# Side-chain replacements in a minibinder against an Ecf-type sigma factor

A lone glutamate stood out among the arginines and leucines of the binding site. The target was an Ecf-type RNA polymerase sigma factor from an unclassified Luteitalea, possibly one domain of the full protein. All structures and effects described here came from computation, and none was measured by experiment.

Target sequence: MTGAGAPDGLVAGLLAEYGRALRGYFRRATGGGDVADDLVQEVFVRVAAASYEPQGRARAWLFTIAHNVLVQHLRRQPRQTVALHERHEPALPAPQDLRAALDQALQQLPDLDRHVFLLSELGGLTYAEIAASCDLTHASVRSRIFRARLALRERLLPPTAPQVGRLRSSTDDDR

Starting binder sequence: SETSEFRAMLRDLIRIFMALQELAEKAGDGDKRAREAIEKAIDVLFDMIIKLVLKLDDLDDDEADKEEDDD

Computed backbone of the complex, before any changes:
Amino acid sequence: MTGAGAPDGLVAGLLAEYGRALRGYFRRATGGGDVADDLVQEVFVRVAAASYEPQGRARAWLFTIAHNVLVQHLRRQPRQTVALHERHEPALPAPQDLRAALDQALQQLPDLDRHVFLLSELGGLTYAEIAASCDLTHASVRSRIFRARLALRERLLPPTAPQVGRLRSSTDDDR
Amino acid sequence: SETSEFRAMLRDLIRIFMALQELAEKAGDGDKRAREAIEKAIDVLFDMIIKLVLKLDDLDDDEADKEEDDD
């Protein structure tokens, strides 16, 4: 793993630009802030040992590494330093309440749906890149992201009115 | 500050989102094209709200105390 490692300035530059986003990714993927810092460090250990630089998609490349670090971590520690979501209702009023509600709603997603969603939103990976990284089909990635967005929308911004025959606004028109 | 601007923007987006949801419900079936356009706008707004919430997380931790300028 030690060969022609990354240039000195590359690691520092990537850490300065993406370190916060990676921390946010790991915090939300694992539900724990303490673990997130260790996982960010592990990403940059791998970047420092890597022989190649990103090919114009540094963010996506970096988050692909982060996903691999996440998967390896979850195999060794099956998760659940998750701050258990408590019985506080999702509120819409203040932005900081919405952030906590988003974090809570993310923890209620199935693990793979949450990871796929975060890779798309925070990592900027295309559906094809996510499919390759997660060993999923493109259709599965699309379906998981769609379900994740619906679940998050319903929890964060609940409907305002009773539903009276308003079912055909859905995009899941099948048959 | 920049964080304050993003918080105000987020609050406005949430208000617009809620108003659009209410408008879509009140419009009912009277204008199906308008209702579909409203729902699409709601989806776009939701994506913007999520991105802004994630951005505020980054800004709150780092740029809250960066106020000095140097020349």

The 71-residue binder began with its first helix against target residues including Leu98 and Leu157. Its second helix ran from target Arg153, past the glutamate, Glu121, to Arg28, Arg99 and Arg20. Every replacement was made in the binder, and each design was built on and compared with the best so far, called the working design.

## Aspartate 29 to glutamine, isoleucine 42 to leucine, aspartate 57 to leucine

By the model's reckoning, this variant was a weaker binder than the starting design, which was retained. No reliable pose emerged. On the second helix, Asp57 had formed salt bridges with target Arg27, Arg28 and Arg99. Leucine cannot pair with these charges, making it a likely culprit, although the other replacements may have contributed.

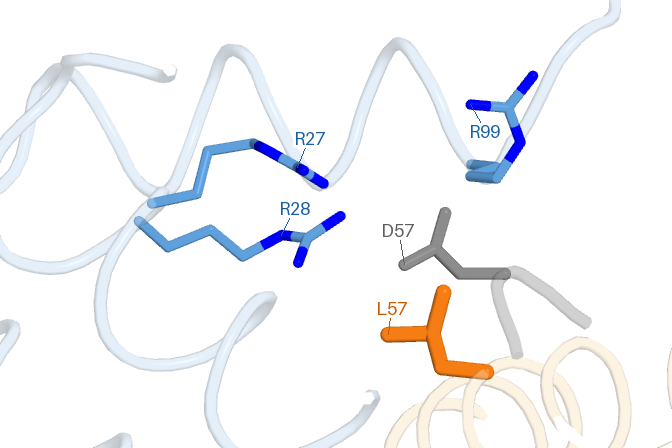
Aspartate 57 to leucine beside target Arg27, Arg28 and Arg99, with the old side chain gray, the new one orange and target residues blue. Each close-up shows one of several predicted models, with close polar atoms joined by dashes; the discussion ignores those that don't recur across predictions.

## Leucine 54 to phenylalanine, aspartate 62 to lysine, aspartate 65 to glutamate

Checked in silico, this looked like an upgrade, and it became the working design. Phe54 kept leucine's partners, target Arg28, Leu102 and Leu122, perhaps filling the space between them better. Lys62 traded a salt bridge with target Arg20 for a like-charge approach, but the longer Glu65 newly paired with both Arg20 and Arg23. The credit could not be divided among the three.

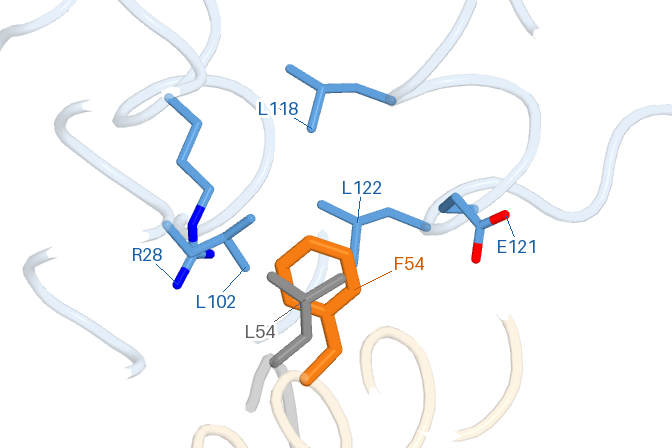
Leucine 54 to phenylalanine among target Arg28, Leu102, Leu118, Glu121 and Leu122.

## Glutamate 25 to aspartate, phenylalanine 46 to leucine, lysine 51 to leucine

For predicted binding, these replacements were harmful, and they were discarded. Phe46, midway along the second helix, had rested against target Leu152, Arg153 and Leu156, whereas Leu46 reached only Arg149 and Arg153. Leu51 gave up lysine's salt bridge with target Glu121. Either loss could have mattered, while position 25 had only grazed the target.

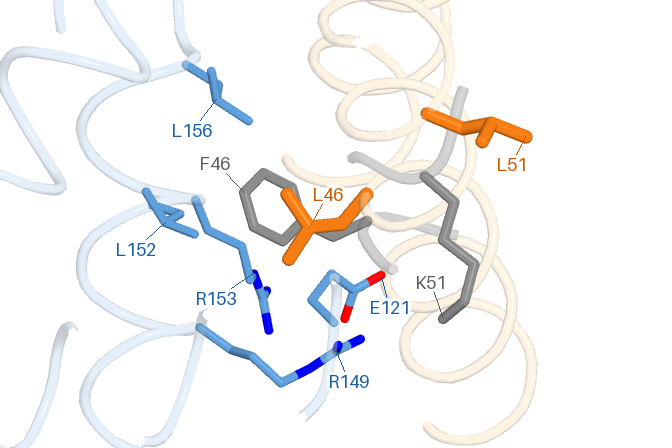
Phenylalanine 46 to leucine and lysine 51 to leucine, with target Glu121, Arg149, Leu152, Arg153 and Leu156.

## Aspartate 47 to glutamate, aspartate 57 to glutamine, aspartate 58 to lysine

The model rated this variant a far weaker binder than the working design, and it was dropped. It could not be placed with confidence. Gln57 removed the charge that had engaged three target arginines, Lys58 reversed one paired with target Arg20, and Glu47 kept an acid near target Glu121. Poorer charge matching was a plausible cause.

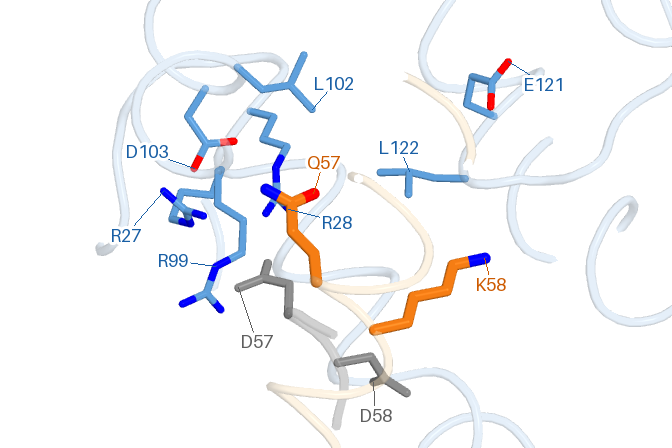
Aspartate 57 to glutamine and aspartate 58 to lysine, with target residues including Arg27, Arg28 and Arg99.

## Arginine 35 to tryptophan, phenylalanine 46 to tyrosine, lysine 62 to arginine

In silico this looked like a downgrade, and it was set aside. Its pose was again uncertain. Tyrosine's hydroxyl may have been ill suited to target Leu152 and Leu156, while Arg62 kept a positive charge at a position facing target Arg20. Position 35 had made no lasting contact.

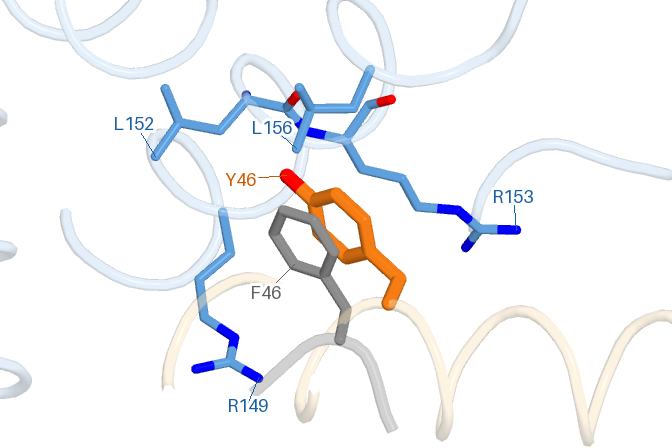
Phenylalanine 46 to tyrosine beside target Arg149, Leu152, Arg153 and Leu156.

## Phenylalanine 17 to glutamate, glycine 28 to valine, aspartate 61 to glutamate

These replacements were inconsequential for computed binding and were not kept. On the first helix, Glu17 still touched target Leu157 but lost the ring's contact with Arg153. Glu61 added a salt bridge to target Arg23, possibly offsetting that loss. Loop position 28 stayed clear of the target.

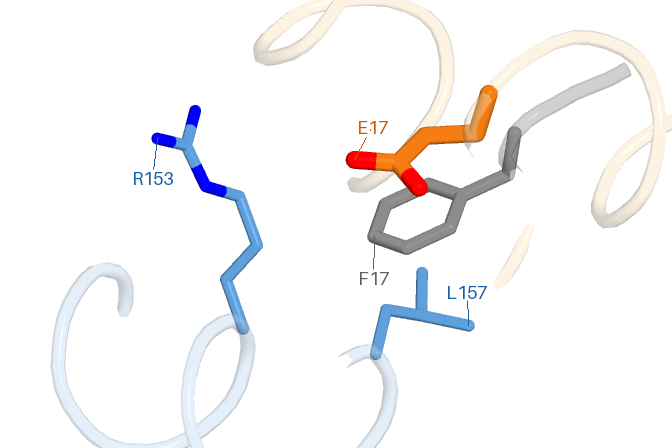
Phenylalanine 17 to glutamate beside target Arg153 and Leu157.

## Aspartate 29 to glutamate, arginine 35 to tyrosine, aspartate 58 to isoleucine

This variant was predicted to bind about as well as the working design, which stayed in place. Positions 29 and 35 had no stable partners before or after. Ile58 surrendered a salt bridge with target Arg20 and only brushed Arg20 and Ala21, suggesting that this ion pair was dispensable.

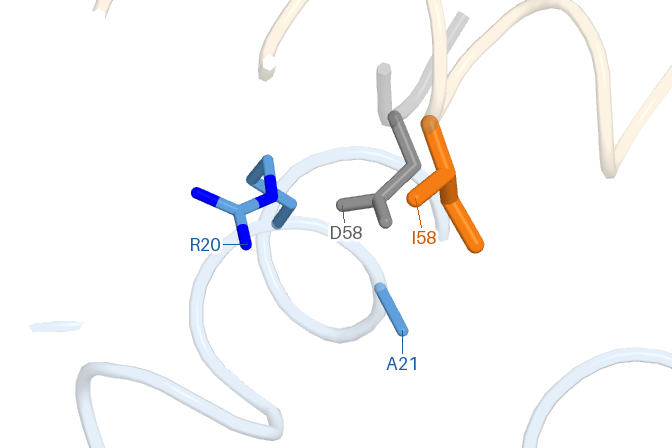
Aspartate 58 to isoleucine beside target Arg20 and Ala21.

## Glutamate 22 to alanine, isoleucine 42 to leucine, aspartate 47 to serine

The calculation showed a large upgrade, and this became the working design. Asp47 had paired with target Arg149, but at the price of lying near the like-charged Glu121. The small, neutral Ser47 formed a hydrogen bond to Glu121 instead, and nearby binder Ile50 gained contact with target Phe117. Leu42 lay against target Arg153 as isoleucine had, and position 22 remained out of contact. Relief of repulsion was the likeliest explanation, although serine was never tested alone.

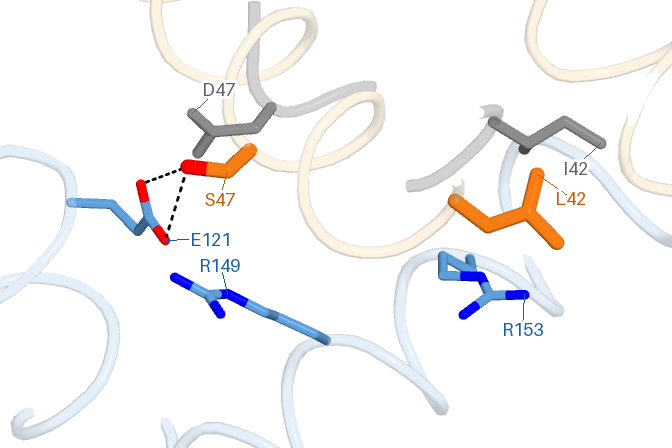
Aspartate 47 to serine and isoleucine 42 to leucine, with target Glu121, Arg149 and Arg153.

## Arginine 15 to histidine, glutamine 21 to methionine, lysine 62 to glutamate

For modelled binding, this combination was very harmful, and it was rejected. Gln21, on the first helix, had hydrogen-bonded to the backbone of target Leu157 and rested on Pro159. Methionine, lacking an amide, held neither contact, which may explain the decline. Glu62 touched target Arg20 without forming a salt bridge, and position 15 stayed off the interface.

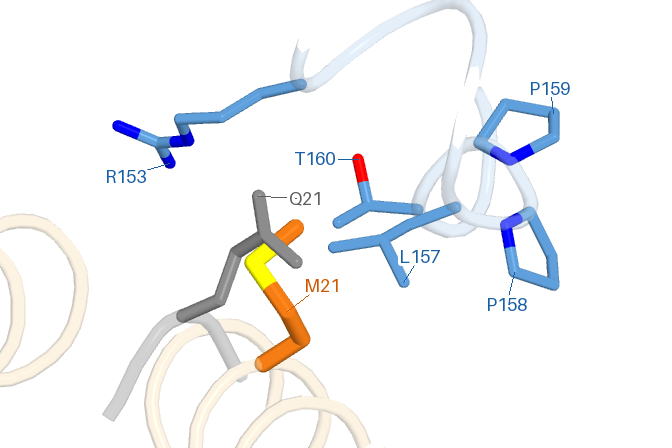
Glutamine 21 to methionine near target Arg153, Leu157, Pro158, Pro159 and Thr160.

## Leucine 10 to glutamate, glutamine 21 to aspartate, serine 47 to histidine

By the model's estimate, this variant bound more weakly than the working design, and it was not pursued. The shorter Asp21 lost the backbone bond to target Leu157 and scarcely reached Pro159. His47 pressed against target Glu121 without serine's hydrogen bond, and binder Lys51 lost its salt bridge there. Glu10 set a charge against target Leu98. Any of these could have contributed.

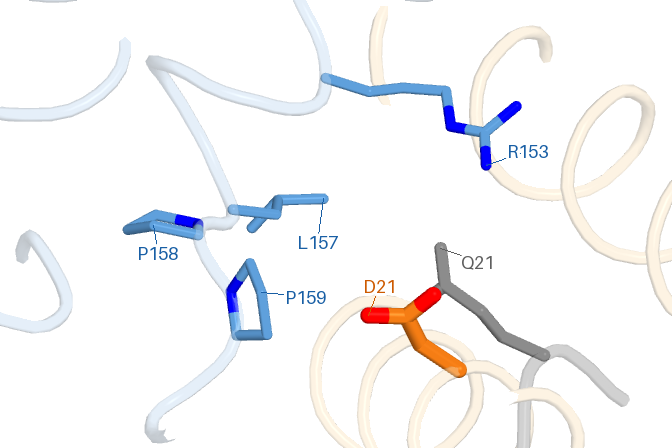
Glutamine 21 to aspartate near target Arg153, Leu157, Pro158 and Pro159.

## Valine 53 to glutamine

Tested computationally, this single replacement looked like an upgrade and entered the working design. Gln53, on the second helix, met the same target residues as valine: Leu98, Arg99 and Leu102. A longer side chain with a polar tip may have suited this partly charged surface, but the contacts themselves did not explain the gain.

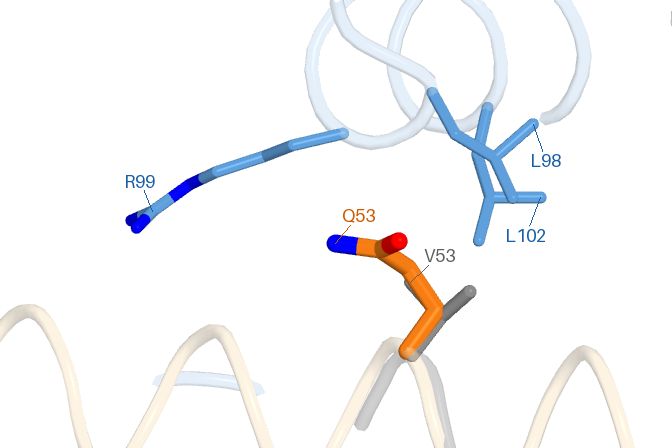
Valine 53 to glutamine against target Leu98, Arg99 and Leu102.

## Lysine 40 to alanine, glutamine 53 to leucine, aspartate 61 to alanine

These replacements harmed predicted binding and were abandoned. Leu53 kept all three of glutamine's partners, so a more hydrophobic side chain brought no evident advantage. Ala61 lost a salt bridge with target Arg99 and touched Arg20 instead, which could also account for the result. Position 40 had no regular partner.

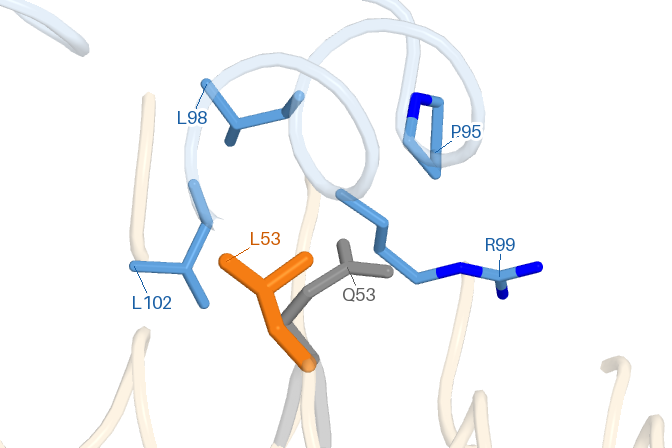
Glutamine 53 to leucine with target Pro95, Leu98, Arg99 and Leu102.

## Phenylalanine 46 to leucine

The model judged this variant a weaker binder than the working design, so phenylalanine stayed. The ring had spanned target Arg149, Leu152, Arg153, Leu156 and Leu157, whereas leucine retained only the two arginines. Made alone, this replacement showed that the position mattered, probably because the ring reached the hydrophobic patch formed by the three leucines.

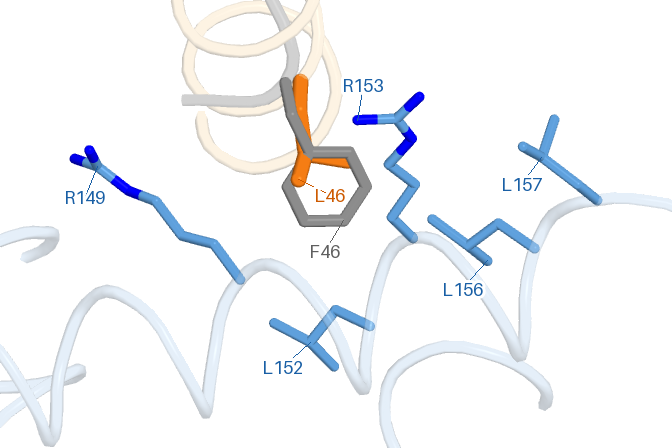
Phenylalanine 46 to leucine among target Arg149, Leu152, Arg153, Leu156 and Leu157.

## Phenylalanine 46 to tryptophan, phenylalanine 54 to tryptophan, aspartate 61 to glutamate

In silico this was a large downgrade, and it was discarded. Trp46 kept the leucine patch but lost target Arg149. Trp54 added target Phe117 to its partners, and Glu61 switched its salt bridge from target Arg99 to Arg23. Meanwhile, binder Gln21 lost target Pro159 and binder Gln53 lost target Leu102, suggesting that the bulkier rings disturbed the surrounding fit.

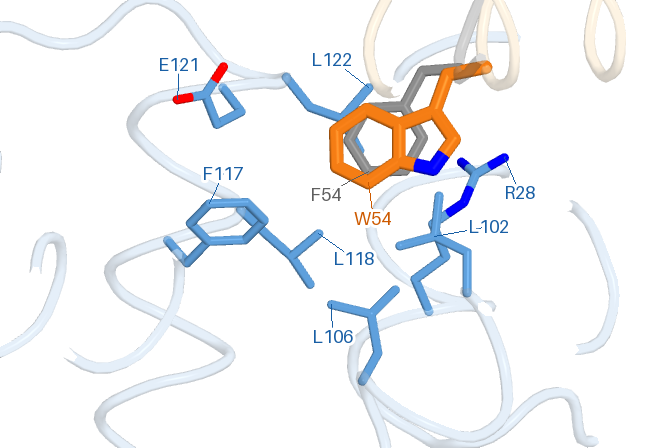
Phenylalanine 54 to tryptophan among target residues including Arg28, Leu102, Phe117 and Leu122.

## Methionine 18 to arginine, glutamate 25 to alanine, aspartate 43 to asparagine

For computed binding these replacements made little difference, and none was adopted. Arg18 preserved contact with target Leu157 and added a hydrogen bond to the Pro158 backbone. Asn43 exchanged a salt bridge with target Arg149 for simple contact and a hydrogen bond to Arg153. Ala25 lost a marginal contact. Gains and losses may have cancelled.

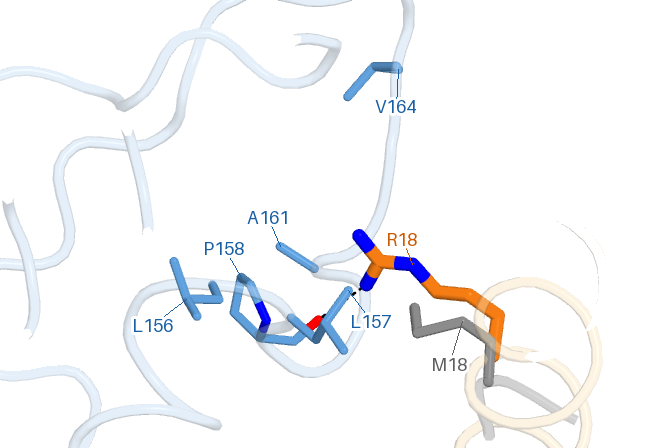
Methionine 18 to arginine near target Leu156, Leu157, Pro158, Ala161 and Val164.

## Glutamate 39 to tyrosine, aspartate 43 to serine, aspartate 58 to arginine

The model made this variant a much weaker binder than the working design, which was retained. Tyr39 and Ser43 forfeited salt bridges with target Arg153 and Arg149, respectively, and Arg58 brought a positive charge near target Arg59. Binder Gln21 also lost its backbone hydrogen bond. Removing three acids from a helix facing so many arginines probably spoiled the charge match.

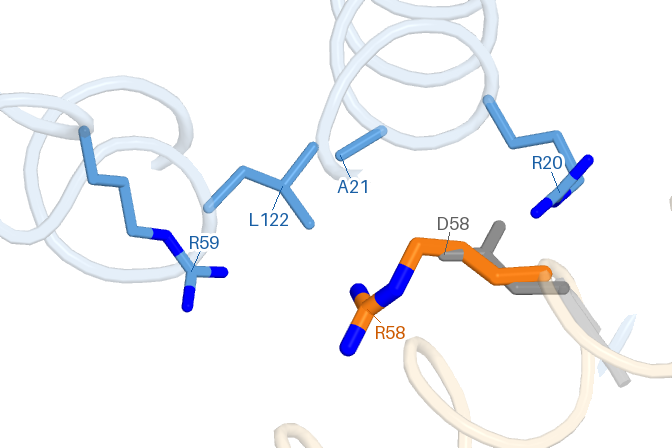
Aspartate 58 to arginine with target Arg20, Ala21, Arg59 and Leu122.

## Alanine 19 to serine

Checked in silico, this replacement looked neutral and was not carried forward. Neither side chain at this first-helix position made lasting contact with the target, consistent with the lack of effect.

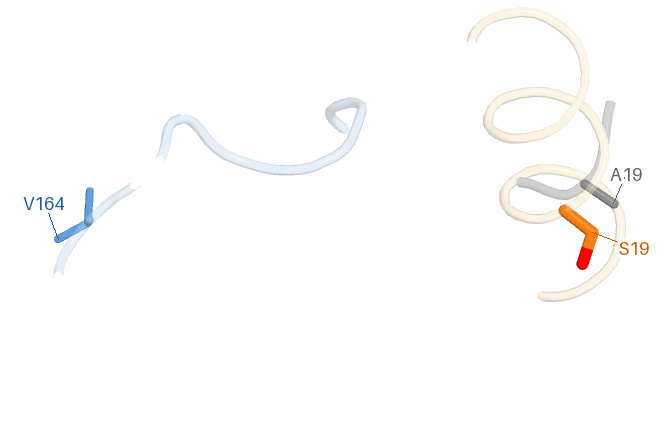
Alanine 19 to serine, shown with target Val164.

## Phenylalanine 17 to arginine, lysine 51 to methionine, phenylalanine 54 to tyrosine

For predicted binding, these replacements were severely harmful, and they were rejected. No dependable pose was found. Arg17 put a positive charge where the ring had touched target Arg153, Met51 removed one beside target Glu121, and Tyr54 added a hydroxyl where target Leu102, Leu118 and Leu122 had met the ring. Their separate effects remained unresolved.

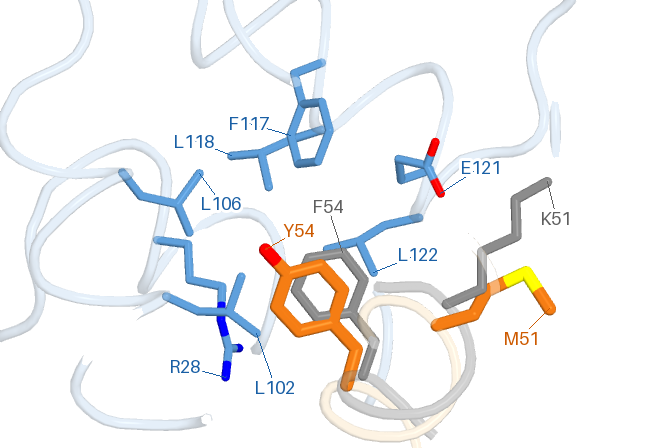
Phenylalanine 54 to tyrosine and lysine 51 to methionine, with target residues including Leu102, Leu118, Glu121 and Leu122.

## The resulting complex and the preferences of the target

The best design overall was the one completed by valine 53 to glutamine. It also carried Ala22, Leu42, Ser47, Phe54, Lys62 and Glu65. Its interface was modelled with confidence, and it was predicted to bind far better than the starting design.

Final binder sequence: SETSEFRAMLRDLIRIFMALQALAEKAGDGDKRAREAIEKALDVLFSMIIKLQFKLDDLDDKEAEKEEDDD

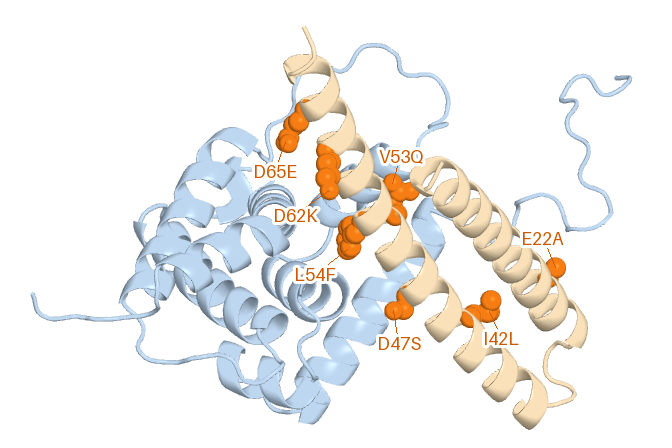
The whole final complex, with the target pale blue, the binder pale orange and side chains that differ from the start as orange spheres.

The predictions favored two phenylalanines on the binder's second helix: Phe46 against target Leu152, Leu156 and Leu157, and Phe54 against target Leu102, Leu118 and Leu122. Between them, they favored a small, neutral hydrogen-bond donor at binder position 47, facing target Glu121, and glutamine at 53, beside target Arg99. On the first helix, Gln21 offered an amide able to reach the target backbone at Leu157.

Acids suited the surrounding target arginines, notably binder Asp57 for Arg28 and Arg99, with Glu39 and Asp43 for Arg153 and Arg149, and Glu65 for Arg20. The predictions argued against leucine at 46, tyrosine or tryptophan at 46 or 54, an acid at 47, a positive charge at 58, and the loss of Gln21 or Asp57. Only the preferences for phenylalanine over leucine at 46 and glutamine over valine at 53 rested on isolated replacements; the others were inferred from combinations.